The starting design is a nanobody (VHH) of 118 residues, and its target is a glutaredoxin domain-containing protein from Enterococcaceae, possibly one domain of a longer chain. The nanobody has no reliably predicted position on the target. All structures and binding changes described here are computed from modelled interfaces, and none is measured.

Target sequence: MKTQQLTIYTRPTCLDCQDLKLFLNENNVAYLLKEVATGSQEEEELIALTGNRIVPTLHFQPKGLFKKAQLFTGFAANRQAIIKLLTLA

Starting nanobody: QVQLVESGGGLVQAGGSLRLSCAASGSTSSIVSMGWYRQAPGKQRDFLAVIFRSGSAYYADSVKGRFTISRDNAKNTAYLQMNSLKVEDTAVYYCAAVTGGGLLTDYWGQGTQVTVSS

Predicted starting complex, target first:
């Protein structure tokens, strides 16, 4: 049994972000939402995580001392991998 | 908690068809997706298909066009329709579900044997 926390970093004007939210909401997938504004704390967090400010970014954080988090930059570009992760948790 | 029970496995001739069922019980309202995997002796477990709560389905390339996943929300049951079966499809078939009402958590069934004879 595997357990993970999903956090998404988005901007309101981002079409790929809107598609991601729609997909997650339609499937009742819980997530922490971090809206990224230029110069905000959320933008600083995103840059610290990824080295860039590209949205959407999905951050899957597994429960466990030696489990690695997974990061995806872009929803459409990573659709199959994200779907597989949501099926394998 | 979610419990999964697979059924419908058995012996079938190559070219034949078989339909697997996976019945879910327990906290089923939190299920995000249900999927099918298989494992042949000495091999890693392979992803086959997944169906999301919305009804969207996705398939591994190796089974596209031959396998169809569906779900009956009223029965909390997922199905895998397998057509044009080949000897290479011989494996233990596993159902899995992911719940997402807070943290993403996976659950697995015990598996059902499918044997395809030539």
């Amino acid at each position: 049994m595997k357990t993970q926390q999903l956090t998404i970093y988005t901007r309101p004007t981002c079409l790929d972000c809107q598609d991601l939210k729609l997909f997650l909401n339609e499937n009742n997938v819980a997530y922490l939402l971090k809206e990224v504004a230029t110069g905000s704390q959320e933008e600083e967090e995103l840059i610290a995580l990824t080295g860039n400010r590209i949205v959407p970014t999905l951050h899957f954080q597994p429960k466990g001392l030696f489990k690695k988090a997974q990061l995806f930059t872009g929803f459409a570009a990573n659709r199959q991998a994200i779907i597989k992760l949501l099926t394998l948790a | 908690q979610v419990q999964l029970v697979e059924s419908g496995g058995g012996l079938v001739q190559a070219g034949g068809s078989l339909r697997l069922s996976c019945a879910a019980s327990g906290s089923t309202s939190s299920i995000v997706s249900m999927g099918w995997y298989r494992q042949a002796p000495g091999k890693q477990r392979d992803f086959l298909a997944v169906i999301f709560r919305s009804g969207s389905a996705y398939y591994a390339d190796s089974v596209k066009g031959r396998f169809t996943i569906s779900r009956d929300n009223a029965k909390n049951t997922a199905y895998l329709q397998m057509n044009s079966l080949k000897v290479e499809d011989t494996a233990v078939y596993y159902c899995a579900a992911v719940t997402g009402g807070g943290l993403l958590t996976d659950y697995w069934g015990q598996g059902t044997q499918v044997t395809v004879s030539s």

Numbering runs sequentially along each chain, without an antibody numbering scheme. Residues belong to the nanobody unless labelled as the target's.

## Design 1: positions 33 and 106

S33→N in CDR1 and D106→Q in CDR3 increase predicted affinity greatly. The nanobody now has a defined pose. N33 hydrogen-bonds to the backbone of target L86. Q106 pairs backbone to backbone with target K2, hydrogen-bonds to the target T87 backbone and rests against target L88 and A89. Neutral amides suit exposed backbone groups, though neither change is tested alone. Both are carried forward.

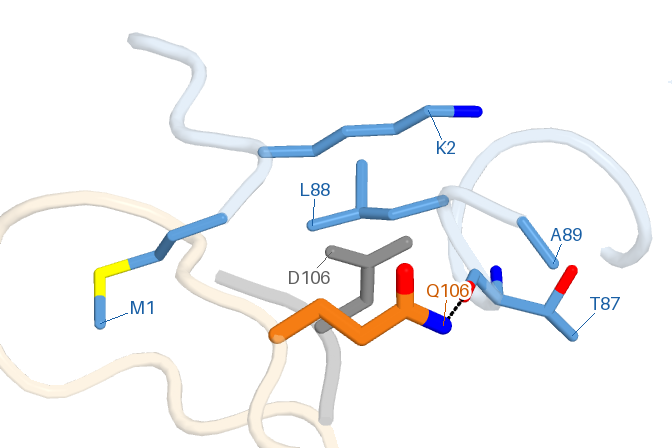
D106→Q near target M1, K2 and T87–A89, with the old side chain gray, the new one orange and target residues blue. In every panel, a dashed line is a polar contact in that particular model; the discussion ignores those that don't recur across predictions.

## Design 2: positions 30 and 107

With S30→R in CDR1 and Y107→I in CDR3, predicted affinity decreases. S30 grazes target N28 and Y107 lies against target M1, whereas neither replacement holds a contact. The backbone bond between G100 and target A30 also disappears, suggesting that CDR3 shifts. Both changes are dropped.

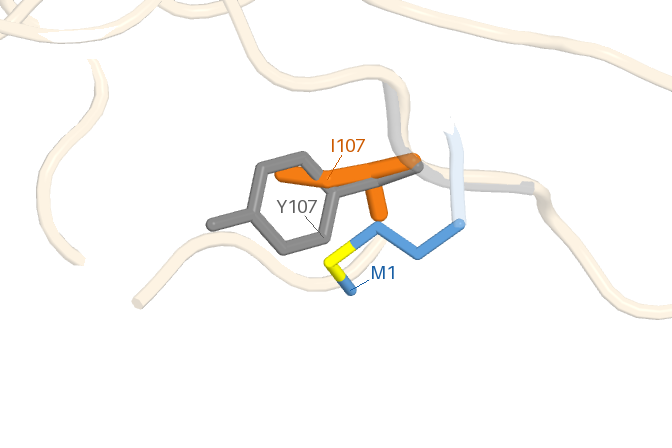
Y107→I beside target M1.

## Design 3: positions 30 and 50

Combining S30→N with V50→I in CDR2 decreases predicted affinity sharply. The pose becomes uncertain. V50 sits against target T87, where a larger side chain may crowd the interface, but the effect cannot be separated from that of N30. Neither is kept.

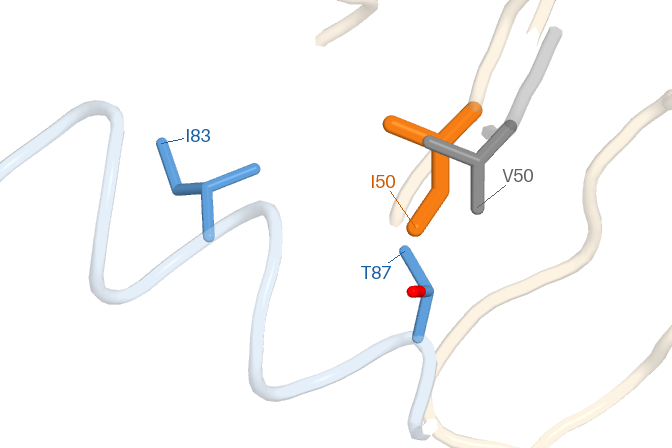
V50→I with target I83 and T87.

## Design 4: position 31

I31→R in CDR1 produces a large decrease in predicted affinity. No reliable pose remains, and the change is discarded. I31 only brushes target N27, so its contacts do not explain the loss; the hydrophobic side chain may instead support the loop's shape.

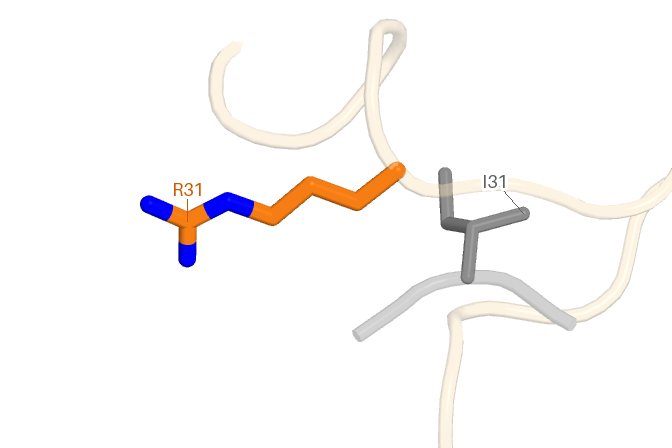
I31→R, with no target residue close enough to draw.

## Design 5: positions 52, 103 and 107

Predicted affinity decreases with F52→V in CDR2 and L103→T and Y107→R in CDR3. F52 spans target N27, I83 and L86, but valine fails to reach the last. T103 retains target K63 while losing target Q5, and R107 loses target M1. L104 also leaves target F60 and L86. Reduced hydrophobic packing plausibly outweighs a new bond from S56 to target R79, and the set is dropped.

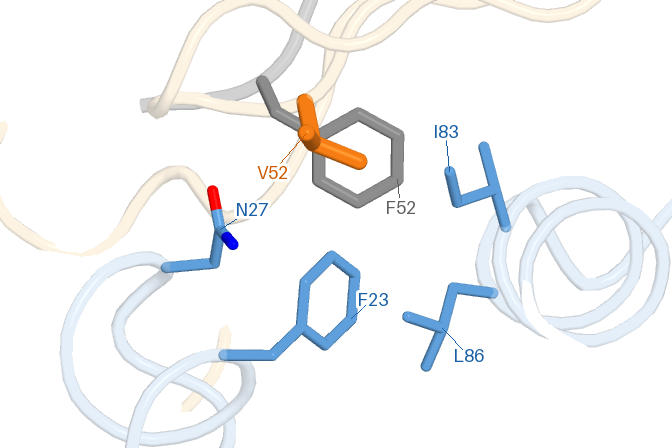
F52→V among target F23, N27, I83 and L86.

## Design 6: position 53

R53→H in CDR2 increases predicted affinity. Both residues lie against target N27 and N28 and bond to the former through their backbone. The difference appears nearby, where the I31 backbone gains a hydrogen bond to target N28. The compact ring may let CDR1 settle closer. This becomes the best design so far.

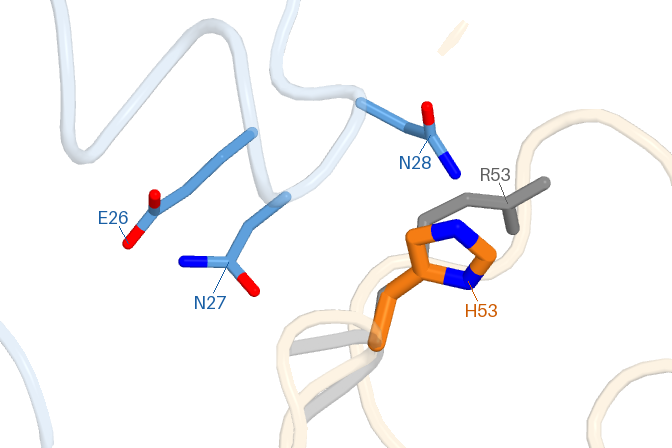
R53→H beside target E26, N27 and N28.

## Design 7: position 100

After G100→V in CDR3, predicted affinity decreases steeply. G100 pairs its backbone with that of target A30, while the valine variant has no dependable pose. This close approach probably needs glycine's small size or flexibility, and G100 stays.

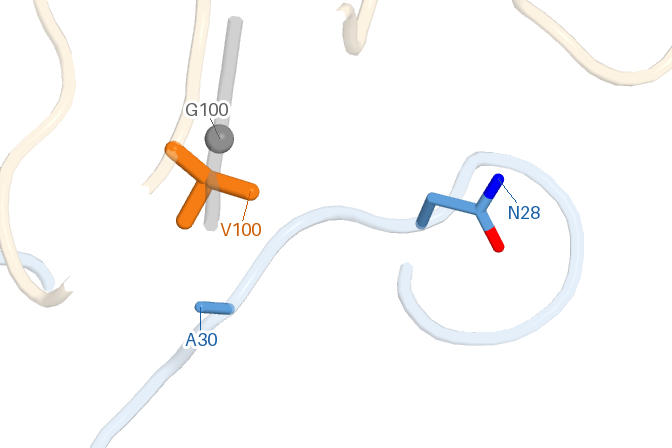
G100→V near target N28 and A30.

## Design 8: positions 53 and 106

The reversal H53→R, together with Q106→E, decreases predicted affinity greatly. The bond between I31 and target N28 is lost. E106 retains the backbone pairing with target K2 but not the bond to the target T87 backbone, perhaps because a carboxylate cannot donate a hydrogen bond as an amide can. Both changes are discarded.

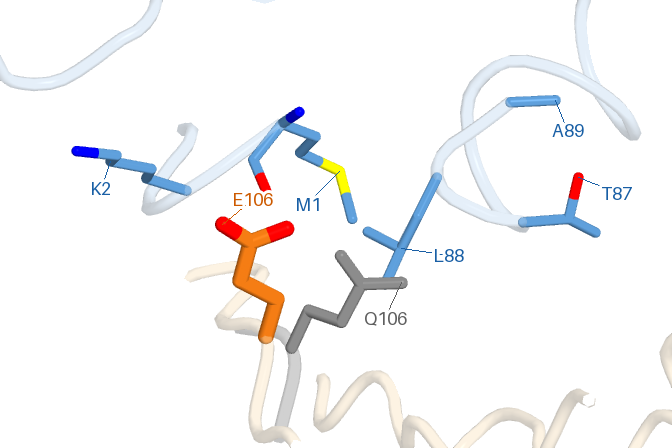
Q106→E near target M1, K2 and T87–A89.

## Design 9: positions 101 and 105

G101→D and T105→I in CDR3 leave predicted affinity essentially unchanged. Like the glycine, D101 only skims target A30. I105 keeps target M1 but loses target T3, while Q106 gains a bond to the target L88 backbone. These small shifts may offset each other, and neither change is adopted.

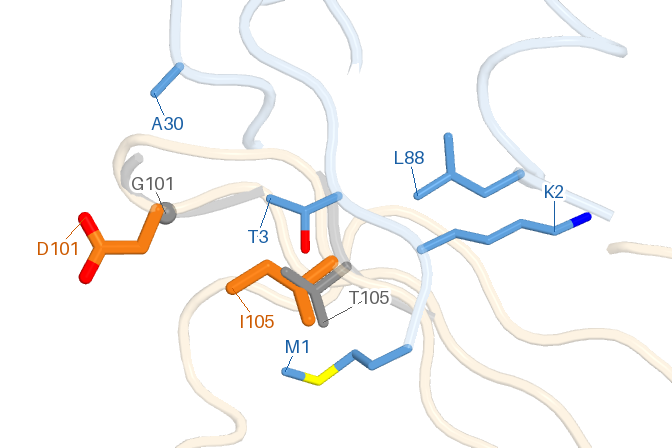
T105→I and G101→D with target M1–T3, A30 and L88.

## Design 10: positions 53 and 106

Pairing H53→R with Q106→P decreases predicted affinity. Proline lacks a backbone NH and a polar side chain, and it merely grazes target M1–T3 without the bonds of Q106. The bond from I31 to target N28 again disappears. Since R53 alone is less favorable, the proline's own cost is unclear. Neither is kept.

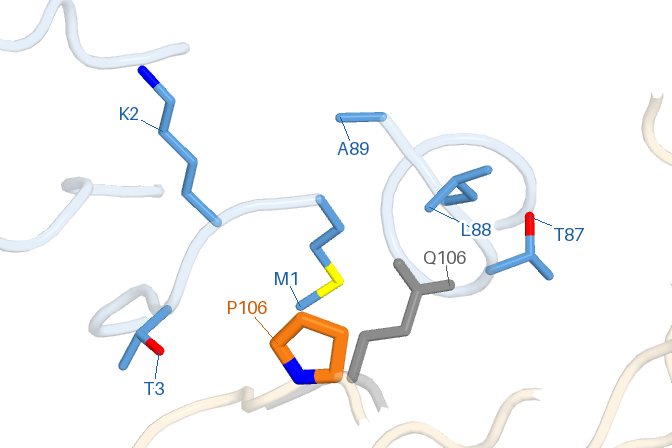
Q106→P near target M1–T3 and T87–A89.

## Design 11: positions 32, 54 and 58

A large decrease in predicted affinity follows V32→L in CDR1 with S54→A and Y58→F in CDR2. L32 still touches target V29, and F58 still touches target I83. A54 keeps its backbone bond to target N27 but lacks the serine hydroxyl that also bonds there. That loss is a plausible cause, though not isolated, and all three are dropped.

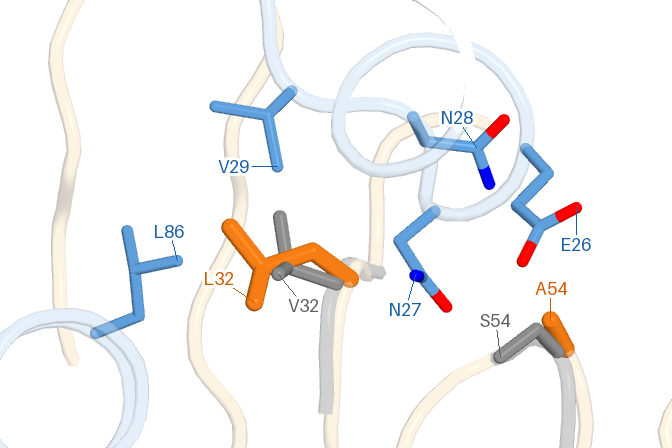
V32→L and S54→A with target E26–V29 and L86.

## Design 12: position 50

On its own, V50→I decreases predicted affinity. Isoleucine meets target T87 just as valine does, and Q106 even gains a bond to the target L88 backbone. The contacts do not account for the result, although a tight fit would agree with design 3. V50 stays.

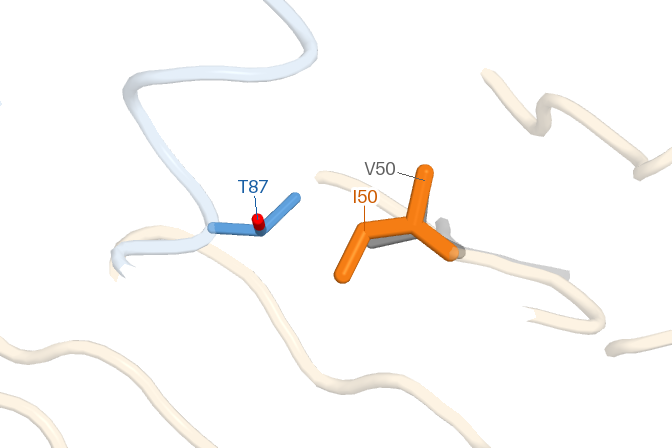
V50→I against target T87.

## Design 13: positions 33, 52 and 106

Predicted affinity holds about steady with N33→S, F52→L and Q106→D. S33 bonds to the backbone of target T87 instead of L86. L52 trades target I83 and L86 for F23 and T87, and D106 hydrogen-bonds with the target K2 backbone. The starting residues at 33 and 106 are thus tolerated in this rearranged interface, but the set is not adopted.

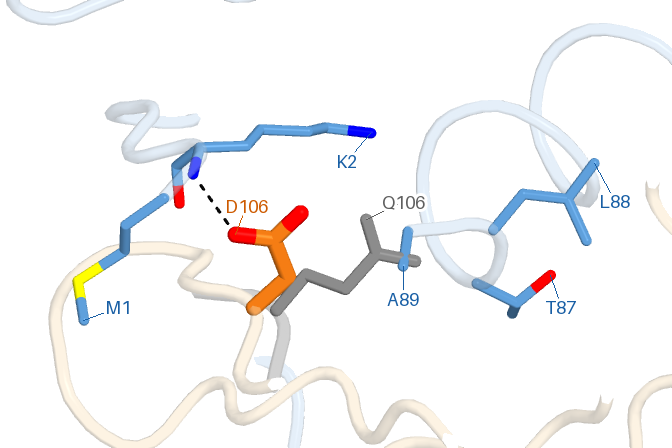
Q106→D near target M1, K2 and T87–A89.

## Design 14: positions 52 and 105

F52→L with T105→I decreases predicted affinity sharply. The pose is no longer well defined, and both are dropped. F52 and T105 normally touch separate patches, around target L86 and target T3. Each change also appears in an earlier neutral combination, so its effect seems to depend on the accompanying changes.

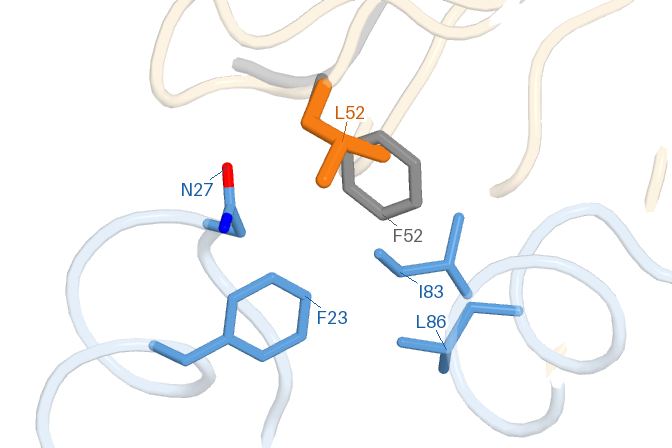
F52→L, with the variant laid onto the earlier design's pose, among target F23, N27, I83 and L86.

## Design 15: positions 53, 57 and 106

Together, H53→R, A57→T in CDR2 and Q106→D decrease predicted affinity greatly. Position 57 has no lasting contact with either side chain. With R53, the bond from I31 to target N28 is absent once more, and D106 holds target K2 but lets go of target T87–A89. Aspartate is tolerated in design 13, so its charge alone is an unlikely explanation. None is kept.

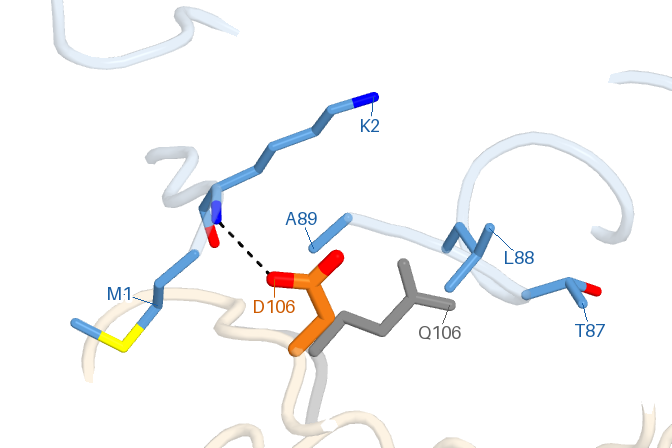
Q106→D with target M1, K2 and T87–A89.

## Design 16: position 98

V98→A in CDR3 causes a large decrease in predicted affinity. Valine nestles against target T87 and L88, whereas alanine only brushes target L86, and framework Y37 loses target A89. The smaller side chain probably leaves a gap beside the target's C-terminus. V98 stays.

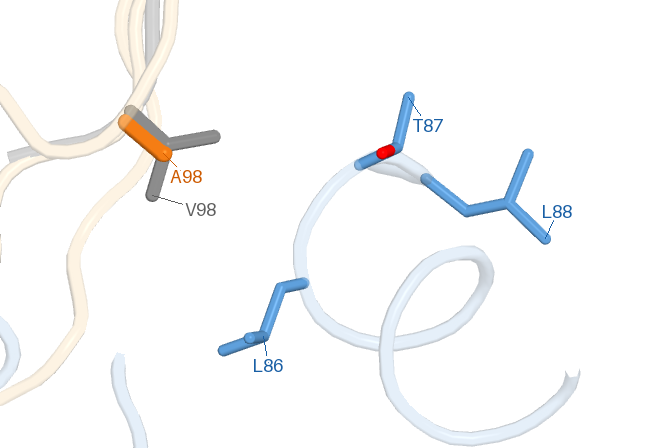
V98→A beside target L86, T87 and L88.

## Design 17: positions 56, 57 and 106

With S56→I in CDR2, A57→T and Q106→K, predicted affinity increases. S56 has no stable contact, but I56 reaches target F23, a natural hydrophobic partner. T57 stays out of the interface, and K106 keeps only the bond to the target T87 backbone. Framework Y37 gains a bond to that backbone, and F47 settles against the same residue. No change can be credited alone, and all three enter the best design so far.

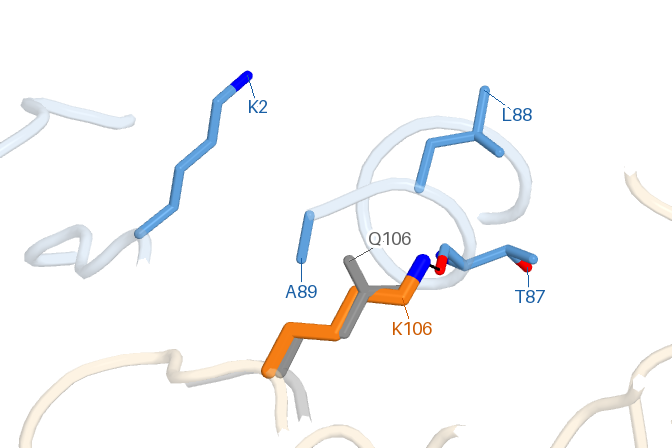
Q106→K near target K2 and T87–A89.

## Design 18: position 29

S29→T in CDR1 makes no appreciable difference to predicted affinity. Either residue only grazes target N28, so the extra methyl group probably has little to engage. S29 stays.

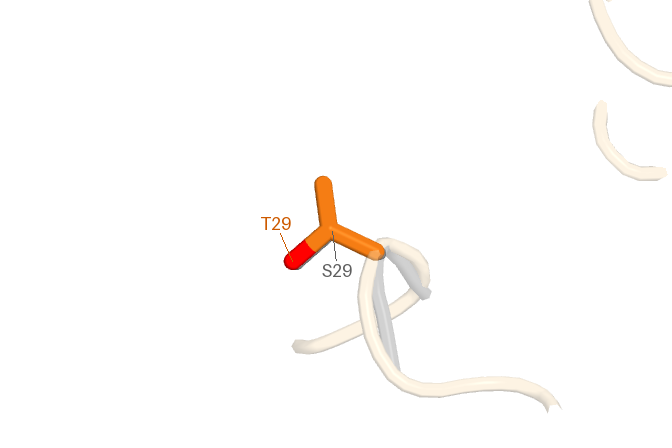
S29→T, with no target residue close enough to draw.

## What the predictions favor

Design 17 is the best overall, carrying S33→N, R53→H, S56→I, A57→T and D106→K. Its interface is confidently modelled and its predicted affinity is far above that of the start.

Final nanobody: QVQLVESGGGLVQAGGSLRLSCAASGSTSSIVNMGWYRQAPGKQRDFLAVIFHSGITYYADSVKGRFTISRDNAKNTAYLQMNSLKVEDTAVYYCAAVTGGGLLTKYWGQGTQVTVSS

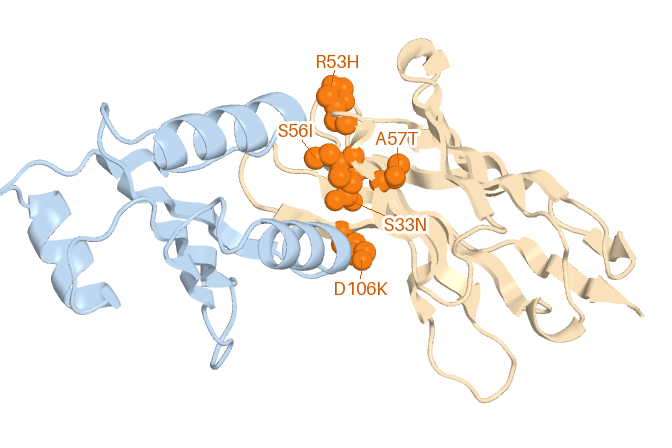
The final complex, with the target pale blue, the nanobody pale orange and side chains that differ from the start as orange spheres.

Along target N27–A30, the predictions favor hydrogen bonds, made by the backbones of I31, H53 and G100 and by S54. Histidine is preferred to arginine at 53, and glycine to valine at 100. Target F23, I83 and L86 suit hydrophobic partners, supplied by I56, F52 and L104.

Near the target's C-terminus, the favored arrangement combines hydrogen-bond donors at 33, 37 and 106 with close packing by F47 and by valines at 50 and 98. At the target's N-terminus, L103, L104, T105 and Y107 cover M1–Q5, with L104 pairing its backbone with target Q4.

Single changes argue against arginine at 31, isoleucine at 50, alanine at 98 and valine at 100. Combined changes suggest, less firmly, keeping the hydroxyl at 54 and the aromatic rings at 52 and 107. Substitutions tolerated in one combination should not be assumed to carry over to another.